Designing a small protein binder for a Paraburkholderia EthD domain

The site on this EthD domain-containing protein from Paraburkholderia posed a mixed chemical problem. An exposed strand offered backbone hydrogen bonds, while the sheet beside it presented hydrophobic side chains bordered by charged ones. A binder had to cover the greasy surface without stranding polar groups away from water. All structures here were predicted, and every change in binding reflects a model's assessment of the interface rather than a measurement.

Target sequence: MSHIASPTVYVTYEGAPADRFDRSYYVEHHLPLVMRAWQQYGLESVAAFFPPLTHVGTLVICECRFRDEAAIDTAFGSQEAAAVMADVPRFTDLAPTRLRITLL

Starting binder sequence: QRREAQLYVQFTNGGRVRRLVIEGPAELFRDPERAPRLAEDLIRPIVRRNGLDERNLRVRIRRVDFRDERRQ

In the starting model, the binder's second strand paired with the target through backbone hydrogen bonds from Arg19, Val21 and Glu23 to target Leu104, Thr102 and Arg100, respectively. The binder's second helix lay across the sheet, with Arg34 and Arg49 forming salt bridges to target Glu14 and Glu63. Each mutant was made from the running best, initially this design, and compared with it. All substitutions were in the binder.

The first mutant combined Ile22 to Leu with Leu42 to Gln and was computed to be strongly unfavorable. Ile22, on the pairing strand, had rested against target Leu99 and Ile101, but leucine kept only Ile101. Leu42, on the second helix, had reached both of those and target Ile61, whereas glutamine kept only Leu99. Thinner packing and an amide in a hydrophobic patch may both have contributed.

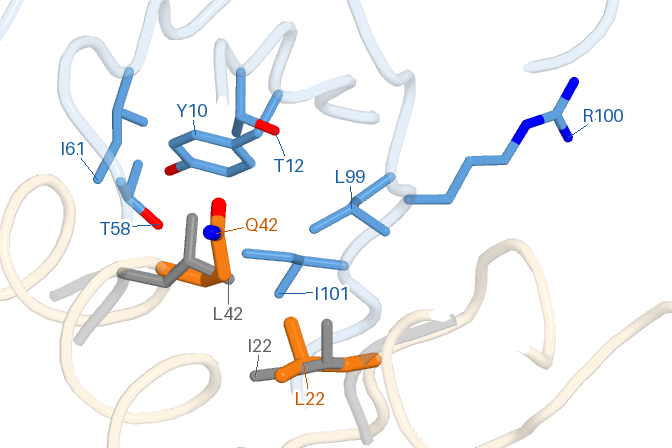
Leu42 to Gln and Ile22 to Leu near target Ile61, Leu99 and Ile101, with old side chains gray, new ones orange and target residues blue. The close-ups each come from a single predicted structure, whose polar contacts are dashed; the text counts only contacts that most of the models share.

Arg18 to Met with Ile46 to Gly came out neutral in the prediction. Met18, on the pairing strand, gained contact with target Leu103, while glycine in the helix gave up packing against target Tyr10 and Ile101. Gain and loss may have cancelled, and the running best stood.

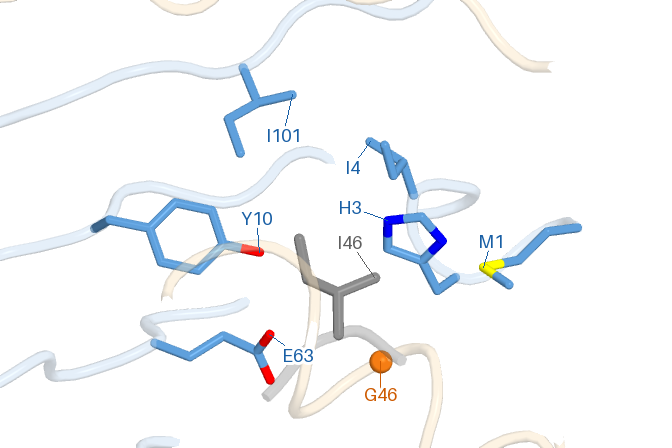
Ile46 to Gly beside target Tyr10 and Ile101.

Pairing Arg18 to Trp with Leu42 to Glu was computed to be highly unfavorable. The model could not place this binder reliably, so its contacts are unknown. A carboxylate would be costly to bury where Leu42 had met three hydrophobic side chains, although the bulky tryptophan could also have interfered.

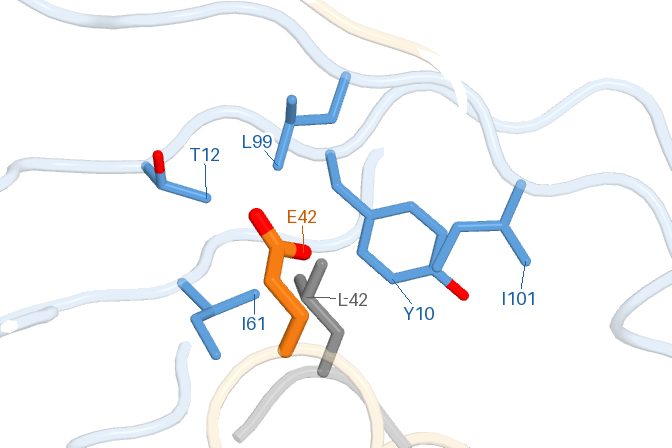
Leu42 to Glu, laid onto the earlier pose, near target Ile61, Leu99 and Ile101.

Val21 to Thr, Ile22 to Lys and Arg34 to Leu together had a large unfavorable computed effect. The pairing slipped by two residues, so that position 21 bonded to target Arg100 instead of Thr102. Lys22 formed hydrogen bonds with target Thr12 and Thr97 and a salt bridge with target Glu14, a partner that Leu34 lacked. The lysine's need for polar company may have driven the shift.

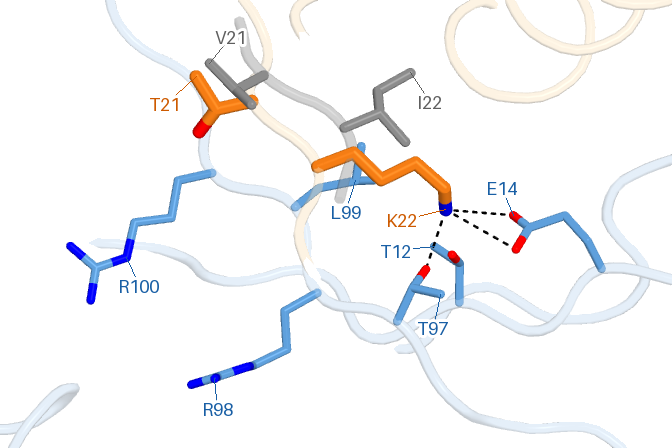
Ile22 to Lys and Val21 to Thr near target Thr12, Glu14, Thr97 and Arg100, with the old binder laid onto the new pose.

For Phe29 to Tyr with Arg37 to Leu, the computed result was unfavorable. Either ring at position 29, in the first helix, only grazed target Leu99. Arg37, in the second helix, had leaned on target His55 and hydrogen-bonded to the backbone of target Val56. Leucine did neither, which suggests a cost to losing hold of that loop.

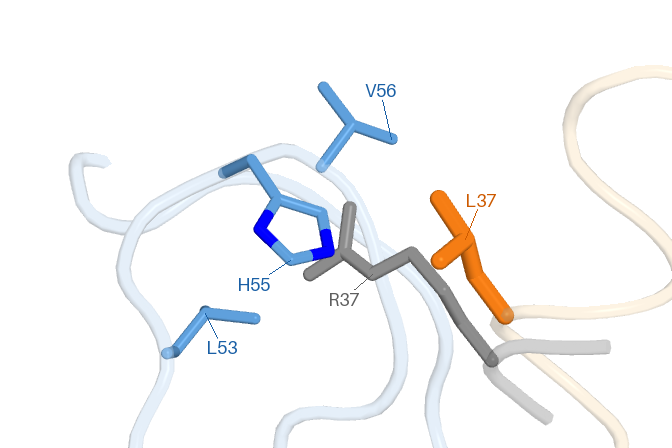
Arg37 to Leu beside target His55 and Val56.

Phe29 to Trp plus Arg49 to Leu was computed to be very unfavorable. Tryptophan lost even the light touch on target Leu99. Leu49 still met target Phe49 but could not form the salt bridge to target Glu63, plausibly a greater loss than any relief from repulsion by target Arg65.

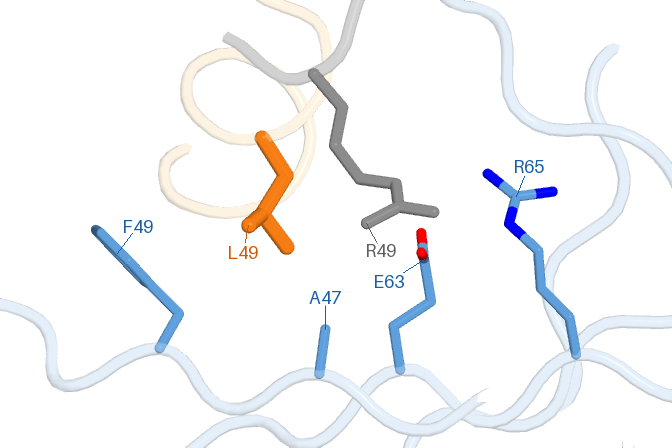
Arg49 to Leu among target Phe49, Glu63 and Arg65.

The next mutant carried Arg19 to Lys, Glu23 to Ala and Arg34 to Ile, and the prediction was sharply unfavorable. Both strand positions kept their backbone hydrogen bonds, which need no particular side chain. Ile34, however, lost the salt bridge to target Glu14 and only brushed target Val56, and binder Leu28 came away from target Leu99.

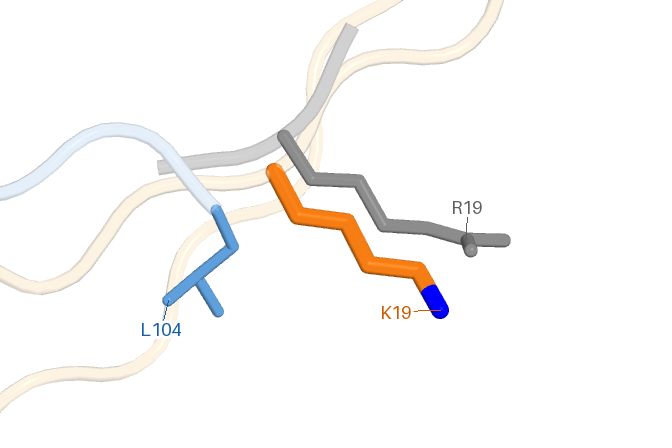
Arg19 to Lys next to target Leu104.

Glu23 to Leu with Arg34 to Lys was computed to be markedly unfavorable. Leu23 preserved the backbone bond to target Arg100, but Lys34 found no lasting partner despite retaining the positive charge. Losing arginine's contacts may have mattered, as may removing an acid near target Arg100.

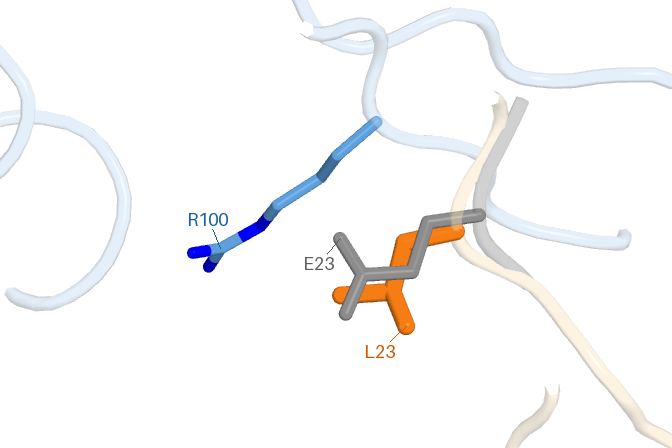
Glu23 to Leu next to target Arg100.

Combining Arg19 to Lys, Arg34 to Gln and Leu38 to Ala gave an unfavorable prediction. Lys19 behaved like arginine, Gln34 lacked the salt bridge, and Ala38 lost leucine's faint contacts with the sheet. Binder Ile22 also left target Leu99, and binder Leu42 left target Ile61, suggesting that the central packing had loosened.

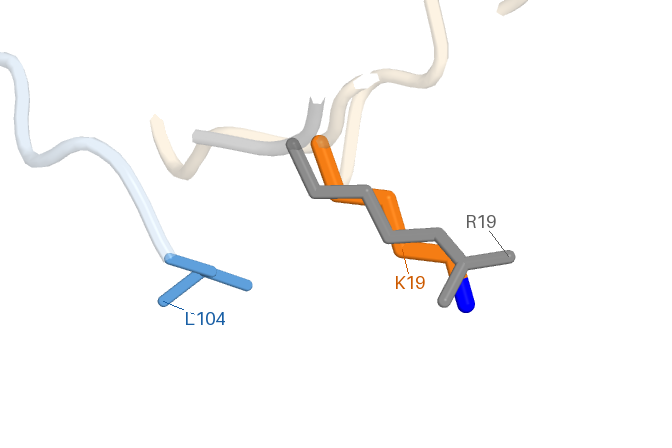
Arg19 to Lys against target Leu104.

Asp41 to Ala with Pro45 to Val was computed to be favorable, and this mutant became the running best. Both positions lay in the second helix. Aspartate had hovered near target Pro51, Thr58 and Ile61, whereas alanine settled against Pro51. Valine kept proline's contact with target Phe49 and added Ile61. Removing a charge from a largely nonpolar surface and restoring a backbone NH to the helix could both have helped, but neither substitution was tested alone.

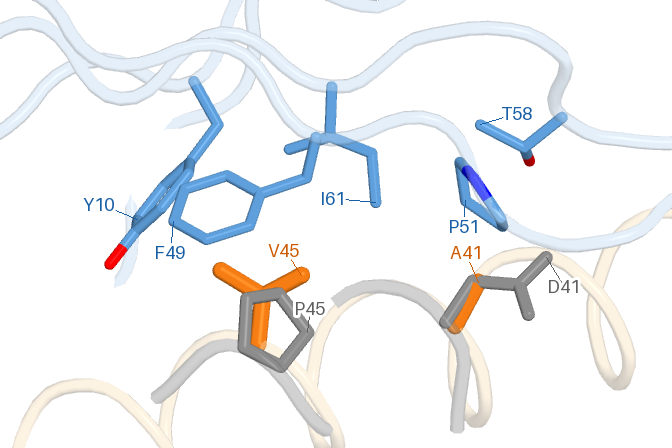
Asp41 to Ala and Pro45 to Val near target Phe49, Pro51 and Ile61.

Ile22 to Val and Pro25 to Ala left the prediction essentially unchanged and were not kept. Valine, branched at the beta carbon like isoleucine, held both target Leu99 and Ile101. Alanine lost proline's contact with target Thr97, apparently at little cost.

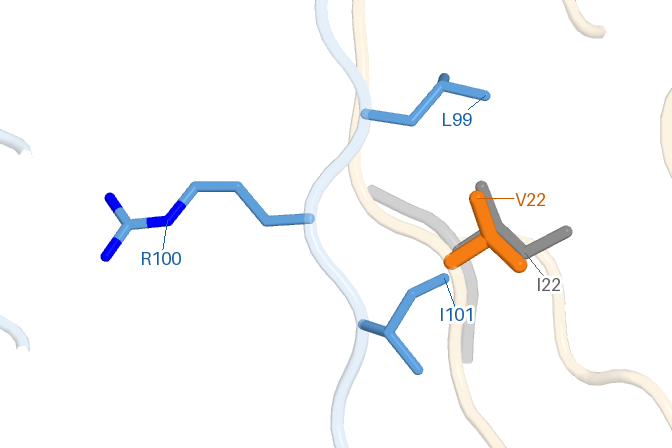
Ile22 to Val against target Leu99 and Ile101.

Ile46 to Tyr with Arg49 to Lys was computed to be neutral and was set aside. Tyrosine retained target Ile101 and reached target Leu103. Lysine preserved the packing on target Phe49 and the salt bridge to target Glu63, suggesting that either basic side chain could serve.

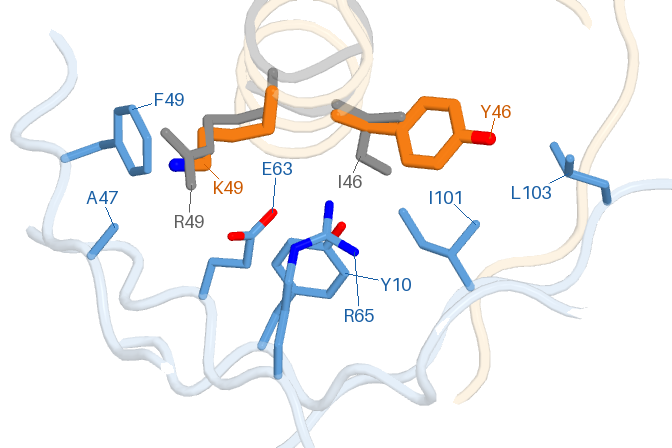
Arg49 to Lys and Ile46 to Tyr near target Phe49, Glu63, Ile101 and Leu103.

Tyr8 to Ile, Arg18 to Leu and Pro25 to Met were together computed to be strongly unfavorable. Ile8, on the first strand, lost a slight contact with target Leu104, Leu18 only skimmed target Leu103 and Leu104, and Met25 left target Thr97. Binder Leu28 and Ala41 also lost packing. These scattered changes did not clearly explain so large a penalty.

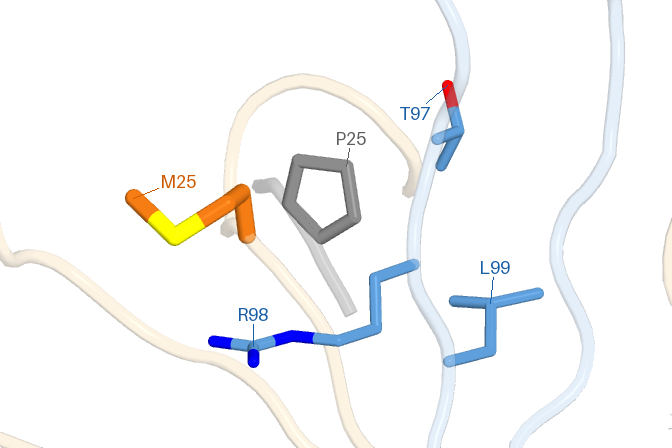
Pro25 to Met near target Thr97, Arg98 and Leu99.

With Arg19 to Ala and Val21 to Ile, predicted binding hardly moved, so the running best stayed. Both residues kept their backbone bonds and their contact with target Leu104. Position 19 seemed to contribute mainly through its backbone.

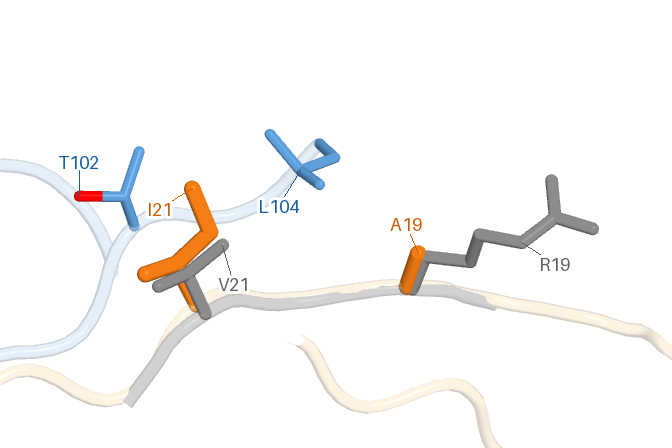
Val21 to Ile and Arg19 to Ala beside target Thr102 and Leu104.

Glu4 to Arg, Val21 to Ile and Arg34 to Leu were computed to be favorable as a set, and all were carried forward. On the first strand, Arg4 donated a hydrogen bond to the backbone of target Arg98, where glutamate had made no lasting contact. Ile21 matched valine's contacts, and Leu34 touched target Gly57 as well as Val56. Arg34 had already lost its salt bridge in the preceding running best, which may explain why replacing it was tolerable here. The gain could not be assigned to any one substitution.

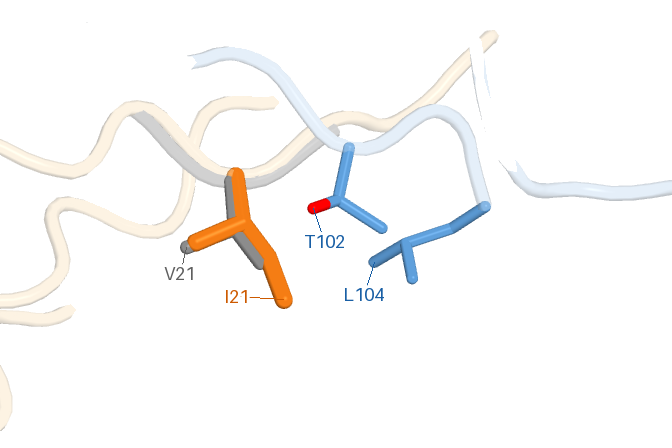
Val21 to Ile beside target Thr102 and Leu104.

Asp53 to Ser, Asn56 to Gly and Arg70 to Asn made no appreciable computed difference and were dropped. All sat in binder loops, with no persistent target contact before or after.

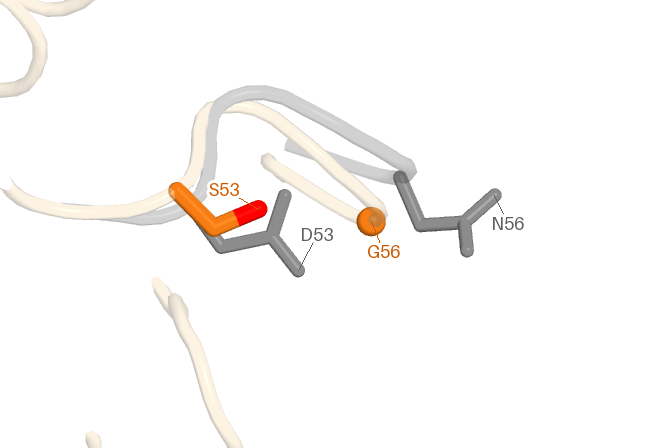
Asp53 to Ser and Asn56 to Gly, with no target residue close enough to draw.

Gln6 to Lys with Leu7 to Asn was computed to be highly unfavorable. Neither first-strand position contacted the target steadily in either form, so direct contacts offered no explanation. Binder Leu28 and Phe29 did lose target Glu14 and Leu99, respectively, and a polar replacement for Leu7 might have disturbed the binder's own core.

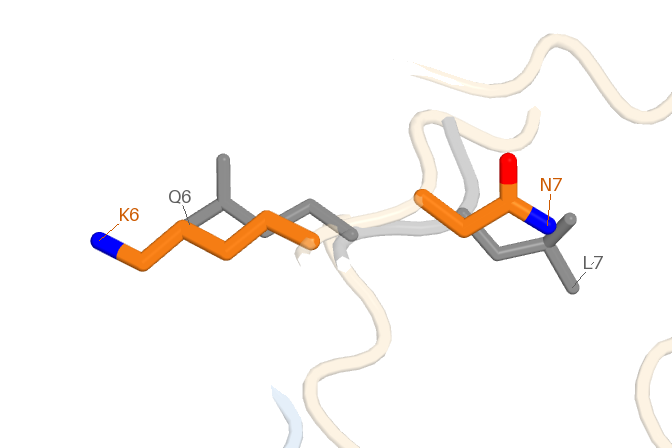
Gln6 to Lys and Leu7 to Asn, with no target residue within drawing range.

The computed effect of Arg37 to Gln with Asp68 to Asn was neutral, and neither was retained. Glutamine kept target Gly57 but lost His55 and the hydrogen bond to Val56, while binder Glu33 picked up contact with target Val56. The arginine's bond thus appeared dispensable when the loop was otherwise held. Position 68, in a loop, stayed clear of the target.

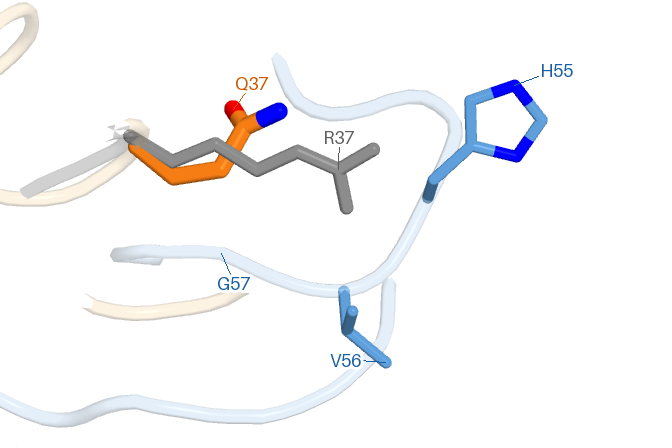
Arg37 to Gln beside target His55, Val56 and Gly57.

Leu20 to Arg with Arg49 to Leu was computed to be very unfavorable. Arg20 still lay against target Ile101 and Leu103, but brought a charge to that hydrophobic pair. Leu49 lost the salt bridge to target Glu63, and the backbone bond between binder Arg19 and target Leu104 disappeared. Either substitution could have been responsible.

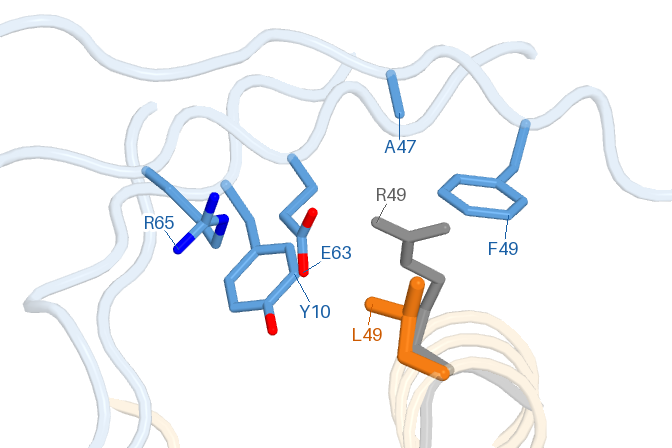
Arg49 to Leu near target Phe49, Glu63 and Arg65.

The overall best design carried Glu4 to Arg, Val21 to Ile, Arg34 to Leu, Asp41 to Ala and Pro45 to Val. It was predicted to bind better than the start, with a confidently modelled interface.

Final binder sequence: QRRRAQLYVQFTNGGRVRRLIIEGPAELFRDPELAPRLAEALIRVIVRRNGLDERNLRVRIRRVDFRDERRQ

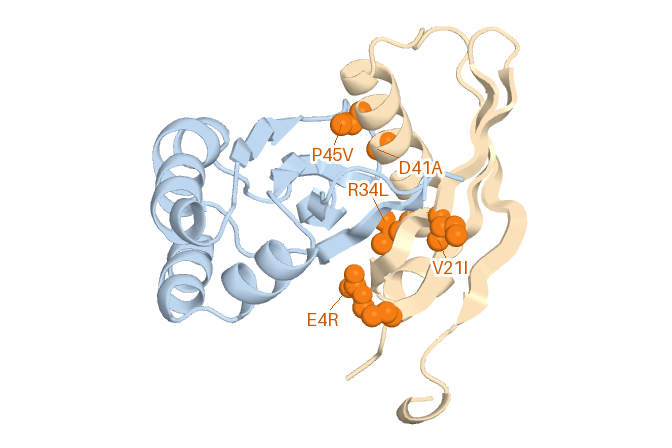
The final complex, with the target pale blue, the binder pale orange and side chains that differ from the start as orange spheres.

For this target, the predictions favor a binder strand paired in register with target Leu104, Thr102 and Arg100 through positions 19, 21 and 23. They favor hydrophobic side chains at binder positions 20, 22 and 42 over target Leu99, Ile101 and Leu103, with isoleucine or valine at 22. Small nonpolar residues at 41 and 45 suited target Pro51, Phe49 and Ile61, while position 46 accepted very different sizes.

At the rim, the predictions favor arginine or lysine at binder position 49 facing target Glu63, and arginine or glutamine at 37 beside the target loop. Arg4 and Leu34 were favorable in combination, although every mutant that replaced Arg34 while it bridged to target Glu14 fared worse. Polar or charged residues at 20, 22 or 42, leucine at 49 and disruption of the binder's first strand look best avoided, bearing in mind that each was tested only alongside other substitutions.